The target is MgrA, an HTH-type transcriptional regulator from Actinomycetes.

Target sequence: MTAQPATPPLSAAQDNPLSWAVFTLARSHRALAASLLAPLGLFPGQELMLFQLWDCDGRSQKELGDLQKLDHSTVAKSVQRLERAGLVTRSRSSEDGRVTLVHLTHKGRALEQPVRAAWAELEERTAHSLSADQREVFATTAARLLAAIEATPPAPLLLNSVEASE

Starting nanobody binder, numbered sequentially along the chain: QVQLVQSGGGLVQAGGSLRLSCAASVRIDDGYIMGWYRQAPGKQRELVADIGGGDLTDYADSGKGRFTISRDNAKNTVYLQMNRLKPEDTAVYYCHAGGSWGFEPEAWGQGTQVTVSS

Modelled complex:
């Protein structure tokens, strides 16, 4: 039986415990989600795109990207992976040939219940040690943090170049 | 910022094998999709293979059955084993890393020439 000594925490983690907690939790949560989705043949993040299509089939690639705040290259790669997996088909809009529409196949429609079950498992594994009240407090607090971050514009490069007098 | 450093490649006769390697500058977890793309002269860059969480893989038809993508998380490295190479496999091969939910920076390797002679 071997137990490794704990790795000393980074000074940044000690000085900035909230940011460190958010970073490390998000990384582990993503990894767990990916591992639960892989047996369903889904690459990480593809379930988010499928949720949008299950809500409204036939969305354009642009709409899917805008809803997830993804650039065009990332959306195109993700849709292509879904198409190669037989979960969606792509077609050009008859209204505008520059627009690519994405439709679920029968196989793609059939994944809704398994994926929702995987997300329910993710939820339970993530929060099994928390009471219902603790889960609500965490979700509410996280939402407040997100809203504050999104309301604060990024610092413009102009601040770093203000009065480039030298 | 994720930097990807490729190695391998070169000239090989048809029927031969090559192994490409791609080492990432930061730790890549299961939330990343790593992969290989290639670009032949006058053509658009196209997928060769991806590997994601749980070592789920996806292969383009052109290399299916001949190419194998794998990952060594301890070395933070992704490999592409290319067997039974054909002249049409001649291209510049690029390693790619992208985040699974779109919030990790996308990164490309520098490119490695693979030339398959008849």

All structures and binding effects here come from computation, not measurement.

Does the binder bind better with tyrosine in place of its Asp29 and leucine in place of its Ile51?

Result: No, predicted binding is far worse, and the variant finds no reliable position on the target. In CDR1, Asp29 rests against the target's Arg27 and forms a salt bridge with its Arg30, which neutral tyrosine cannot do. Ile51 only grazes the target's Phe43, so the lost charge is the likelier cause. The starting sequence remains the working design.

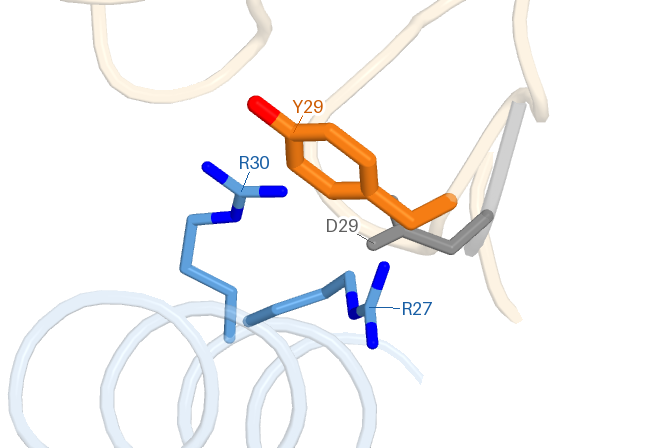
Tyrosine in place of Asp29, laid onto the earlier pose near target Arg27 and Arg30, with the old side chain gray, the new one orange and target residues blue. Only one of the repeated predictions is pictured each time, with dashes for its possible hydrogen bonds; the discussion ignores those that don't recur across predictions.

Would serine in place of Asp29, aspartate in place of Ile33, asparagine in place of Gly52 and aspartate in place of Gly102 disrupt binding?

Result: Yes, predicted binding is severely disrupted. The binder's Ile33 lies against the target's Phe43, Pro44 and Arg81, and a charge probably suits that partly hydrophobic patch poorly. Serine also gives up the Asp29 salt bridge, while the glycines had only faint contacts. No swap can be singled out, and none is kept.

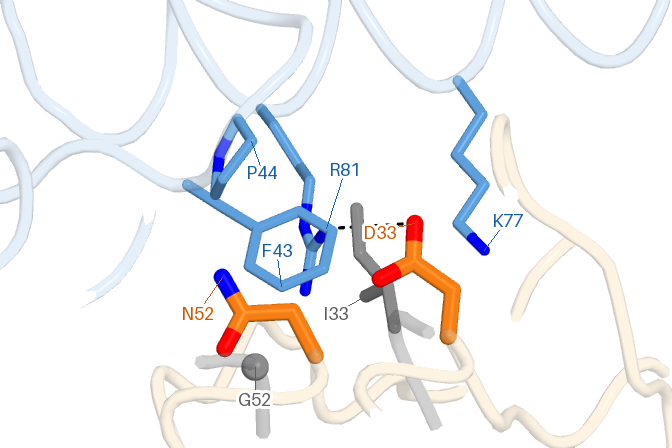
Aspartate in place of Ile33 and asparagine in place of Gly52, with target Phe43, Pro44 and Arg81.

How does the binder rate with isoleucine in place of Gly53, phenylalanine in place of Thr57, tryptophan in place of Asp58 and valine in place of Ser100?

Result: The change is most likely very harmful to predicted binding, and is dropped. In CDR2, Asp58 sits against the target's Phe43 and pairs with its Arg84, a salt bridge tryptophan cannot make. Valine may also crowd the target's Pro44, where the binder's small Ser100 rests.

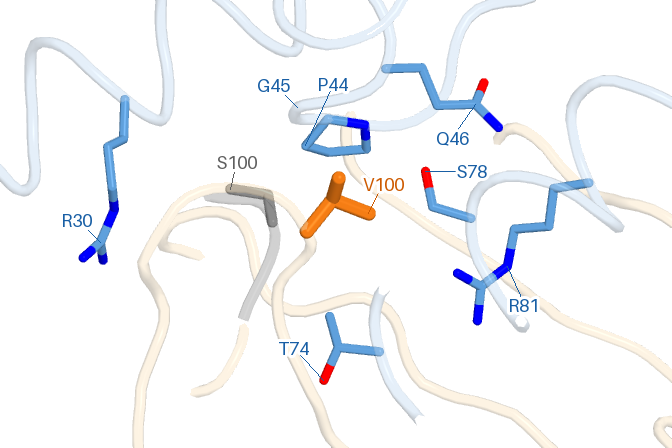
Valine in place of Ser100, laid onto the earlier pose near target Pro44, Gly45 and Gln46.

Does the binder bind better with isoleucine in place of Leu56 and tyrosine in place of Trp101?

Result: No, it is predicted to bind far worse. Leu56 covers the target's loop from Gly41 to Phe43. In CDR3, Trp101 touches the target's Arg30, Ala33, Pro44, Gly45 and Leu48 and hydrogen-bonds to its Glu47. Both swaps are chemically mild, and the contacts do not explain so large a loss. Neither is kept.

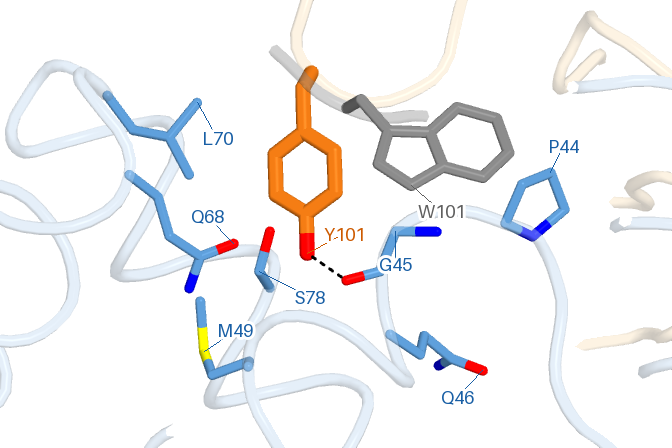
Tyrosine in place of Trp101, with target Pro44, Gly45, Gln46 and Leu70.

Would isoleucine in place of Gly54, isoleucine in place of Thr57, tyrosine in place of Ser100 and aspartate in place of Phe103 disrupt binding?

Result: Yes, predicted binding falls sharply, with no dependable placement. The binder's Ser100 lies against the target's Pro44, where a ring may not fit. Phe103 rests on the target's Arg30, while Gly54 and Thr57 hardly reach the target. The effects cannot be separated, and the working design stands.

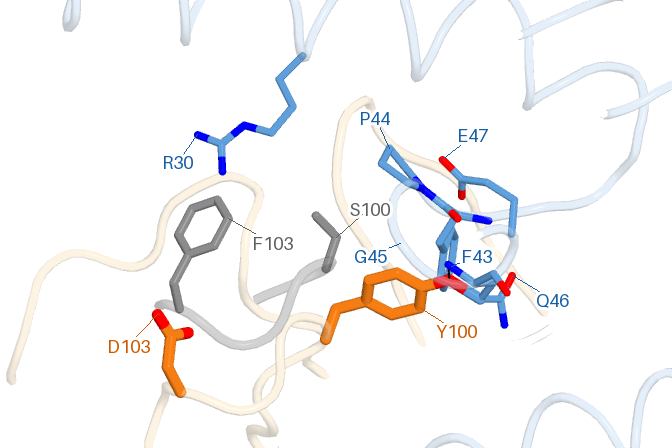
Tyrosine in place of Ser100 and aspartate in place of Phe103, with target Arg30, Pro44 and Gly45.

How does the binder rate with lysine in place of Gly31 and alanine in place of Phe103?

Result: The pair is most likely very harmful to predicted binding, and is discarded. The binder's Gly31 skims the target's Arg30 and Pro44, so lysine would bring a positive charge close to an arginine. Repulsion is a plausible cause, though alanine also removes the binder's ring from that same Arg30.

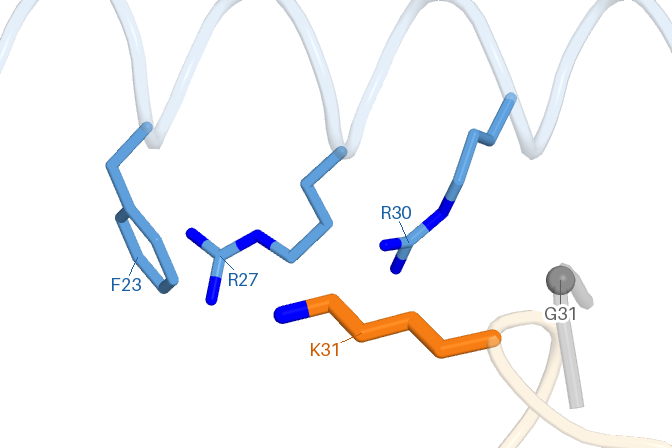
Lysine in place of Gly31, laid onto the earlier pose near target Phe23, Arg27 and Arg30.

Does the binder bind better with phenylalanine in place of Gly52, asparagine in place of Leu56, tyrosine in place of Thr57 and tryptophan in place of Ser100?

Result: No, modelled binding is far worse, so nothing carries forward. The binder's Gly52, Leu56 and Thr57 all border the target's Phe43, and Ser100 meets its Pro44. Adding several rings may overfill this area, while asparagine makes a hydrophobic contact polar.

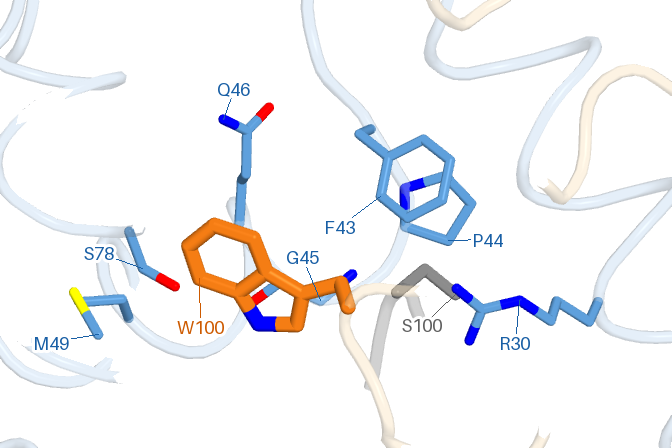
Tryptophan in place of Ser100, with target Phe43, Pro44 and Gly45.

Would leucine in place of Ile33 and leucine in place of Gly53 disrupt binding?

Result: Yes, a severe disruption is predicted, and both are dropped. Leucine keeps the hydrophobic character of Ile33 but presents a different shape to the target's Phe43, Pro44 and Arg81. The binder's Gly53 brushes the target's Ala34, Ala38 and Pro44, and may have no room for a side chain.

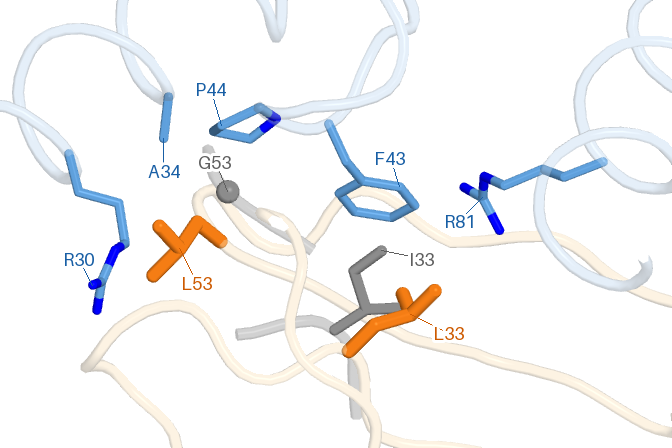
Leucine in place of both Ile33 and Gly53, with target Ala34, Phe43, Pro44 and Arg81.

How does the binder rate with aspartate in place of Gly31, arginine in place of Leu56, phenylalanine in place of Asp58 and tyrosine in place of Trp101?

Result: The set is most likely very harmful to predicted binding, and is not kept. Phenylalanine cannot continue the Asp58 salt bridge with the target's Arg84, and arginine puts a charge beside the target's Phe43. Either could matter, but with no trustworthy complex, the roles of the binder's positions 31 and 101 stay unclear.

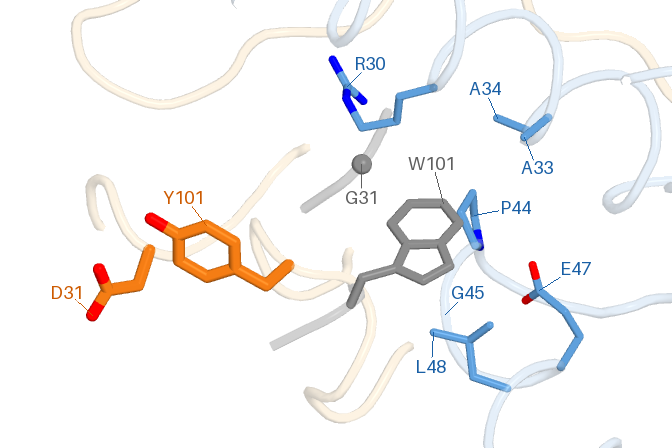
Tyrosine in place of Trp101 and aspartate in place of Gly31, with target Arg30, Pro44 and Glu47.

Does the binder bind better with phenylalanine in place of Asp30, methionine in place of Ile51, glutamate in place of Trp101 and glutamine in place of Glu104?

Result: No, it is expected to bind far worse. Glutamate removes the broad Trp101 ring and brings a like charge toward the target's Glu47, which may be the main cost. The binder also loses the charge that pairs Glu104 with the target's Arg30, and alters Asp30 beside the target's Ala31. The working design is unchanged.

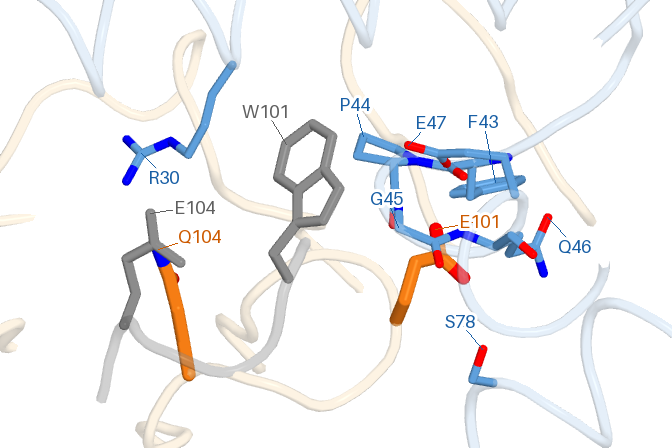
Glutamate in place of Trp101 and glutamine in place of Glu104, laid onto the earlier pose near target Arg30, Pro44 and Glu47.

Would methionine in place of Gly52, leucine in place of Gly53, arginine in place of Asp58 and phenylalanine in place of Gly102 disrupt binding?

Result: Yes, predicted binding collapses, and the variant is set aside. Reversing the charge of the binder's Asp58 probably turns attraction to the target's Arg84 into repulsion. The glycines, including Gly102 near the target's Leu70, touch only lightly, but bulky replacements could strain their loops.

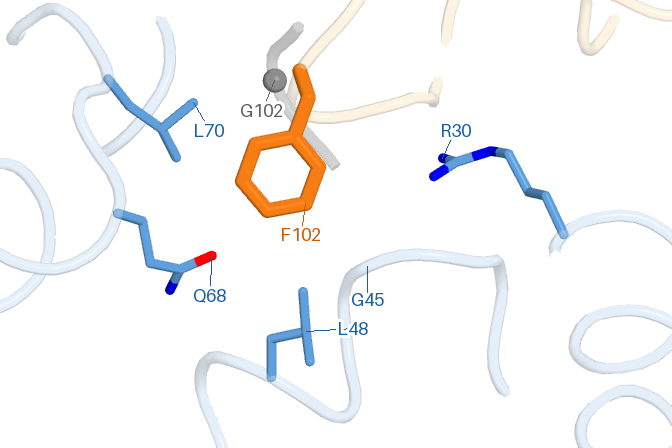
Phenylalanine in place of Gly102, with target Leu48, Gln68 and Leu70.

How does the binder rate with isoleucine in place of Asp29, aspartate in place of Gly31, threonine in place of Ile33 and glutamine in place of Gly52?

Result: The combination is most likely very harmful to predicted binding, and is dropped. Isoleucine forfeits the salt bridge to the target's Arg30, and the new aspartate nearby apparently does not compensate. Threonine also offers the target's Phe43 and Pro44 less hydrophobic surface than Ile33 does.

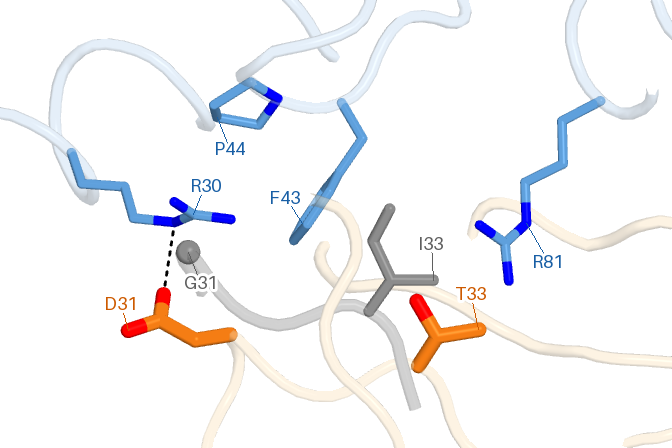
Threonine in place of Ile33 and aspartate in place of Gly31, with target Arg30, Phe43 and Pro44.

Does the binder bind better with leucine in place of Gly31 and tyrosine in place of Trp101?

Result: Yes, predicted binding is better, and this becomes the working design. Where glycine scarcely made contact, Leu31 settles against the target's Arg27, Arg30 and Ala31, plausibly using the arginines' hydrocarbon stems. Tyr101 retains most of tryptophan's contacts, including the hydrogen bond to the target's Glu47.

The binder's Ser100 now hydrogen-bonds to the backbone of the target's Pro44 and leans on its Gly45. The binder's Asp30 leaves the target's Ala31, and Glu104 loses its salt bridge. Since Tyr101 also appeared in poor variants, leucine may drive the gain, but it is not tested alone.

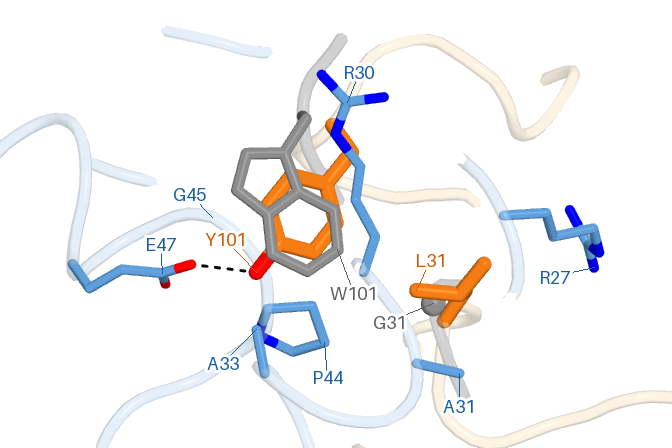
Tyrosine in place of Trp101 and leucine in place of Gly31, with target Arg27, Arg30, Ala31 and Glu47.

Would glutamine in place of Asp29, tyrosine in place of Asp30, tryptophan in place of Ile33 and tyrosine in place of Gly54 disrupt binding?

Result: Yes, predicted binding is badly disrupted, so none is kept. In the working design, Asp29 pairs with the target's Arg27, a salt bridge that glutamine gives up. Tryptophan may be too large for the space Ile33 fills by the target's Phe43 and Arg81. The binder's Asp30 and Gly54 had only glancing contacts.

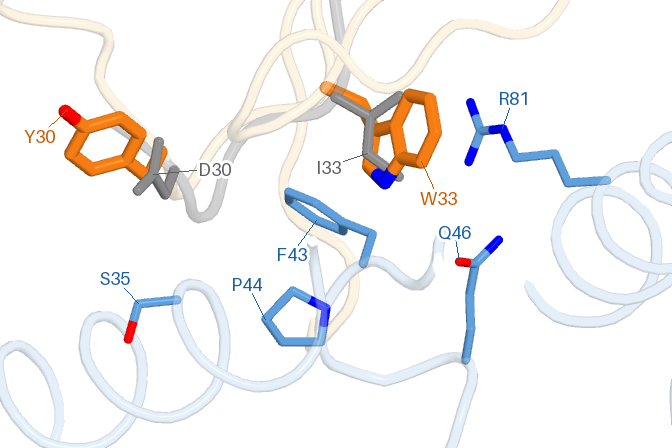
Tryptophan in place of Ile33 and tyrosine in place of Asp30, with target Ser35, Phe43 and Arg81.

How does the binder rate with phenylalanine in place of Gly54, glycine in place of Asp55, alanine in place of Leu56 and aspartate in place of Phe103?

Result: The change is most likely beneficial to predicted binding, and becomes the working design. Phe54 lies on the target's helix at Ala31, Ala34 and Ser35, whose small side chains plausibly leave room for a ring. Ala56 retains only the target's Phe43 as a partner. Position 55 has no lasting contact before or after, and Asp103 gives up phenylalanine's contact with the target's Arg30.

The binder also shifts. Its Leu31 reaches the target's Pro44 and its Asp58 reaches the target's Arg81, while its Ile33 leaves Pro44 and its His96 leaves the target's Lys77. Ser100 trades its hydrogen bond for packing against Pro44. Isoleucine and tyrosine at position 54 came in poor variants, so the benefit may depend on this combination.

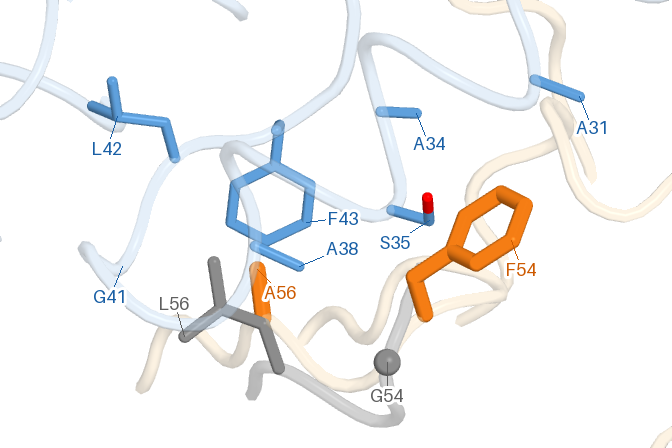
Alanine in place of Leu56 and phenylalanine in place of Gly54, with target Ala31, Ala34, Ser35 and Phe43.

Does the binder bind better with serine in place of Leu31 and alanine in place of Thr57?

Result: No, predicted binding is far worse, and both are dropped. Leu31 spans the target's Arg27, Arg30 and Pro44, whereas serine reaches only Arg30. Position 57 just grazes the target's Phe43 either way, which points to leucine as the costly loss. The binder moves, regaining the Glu104 salt bridge and Ser100 hydrogen bond, but these evidently do not make up the difference.

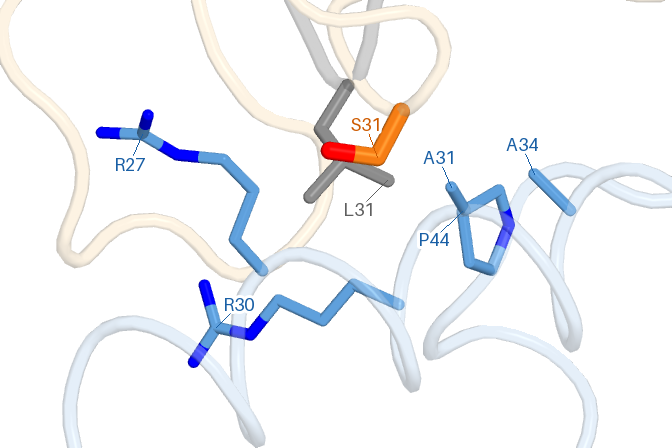
Serine in place of Leu31, with target Arg27, Arg30 and Pro44.

Would aspartate in place of Tyr32 and aspartate in place of Glu106 disrupt binding?

Result: No, predicted binding looks undisturbed. The binder's Tyr32 only brushes the target's Met1 and Thr2, so losing that contact seems to cost little. The shorter Asp106 keeps the salt bridge to the target's Lys77. With no clear gain, the working design stays.

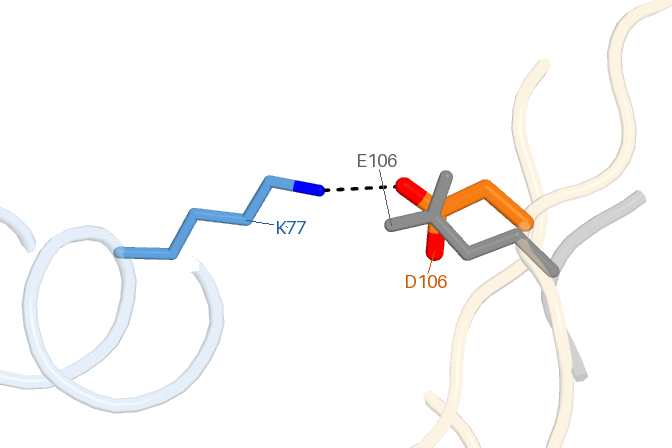
Aspartate in place of Glu106, with target Lys77.

The best design overall carries Leu31, Phe54, Gly55, Ala56, Tyr101 and Asp103. It is predicted to bind far better than the start, with moderate confidence in its interface.

Final sequence: QVQLVQSGGGLVQAGGSLRLSCAASVRIDDLYIMGWYRQAPGKQRELVADIGGFGATDYADSGKGRFTISRDNAKNTVYLQMNRLKPEDTAVYYCHAGGSYGDEPEAWGQGTQVTVSS

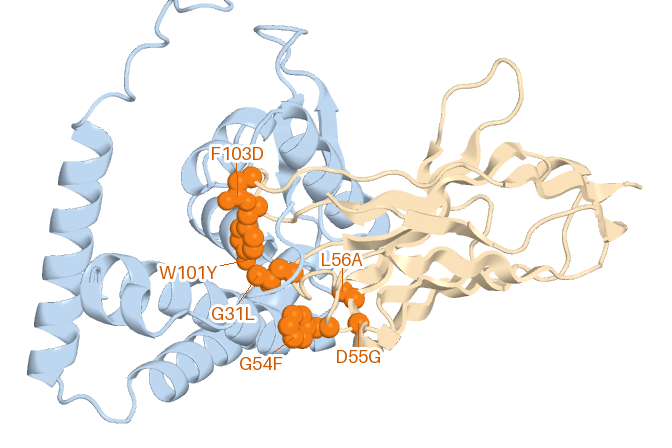
The final complex, with the target pale blue, the binder pale orange and side chains that differ from the start as orange spheres.

For this target, the predictions favor hydrophobic packing flanked by acidic side chains. On the binder, that means leucine at 31 against the target's Arg27, Arg30 and Pro44, isoleucine at 33 against its Phe43, and phenylalanine at 54 on its Ala31, Ala34 and Ser35. An aromatic ring at 101 and a small serine at 100 meet the target's Pro44, and alanine can suffice at 56. The binder's Asp29, Asp50 and Asp58 pair with the target's Arg27, Arg81 and Arg84 respectively, and either acid at 106 serves its Lys77.

The predictions disfavor removing the binder's charge at 29 or 58, replacing Ile33, enlarging Gly52, Gly53 or Ser100, and putting a charged or small polar residue at 31. These cautions are inferred from swaps made in groups, and context matters: Tyr101 and Asp103 each appear in both poor and improved variants.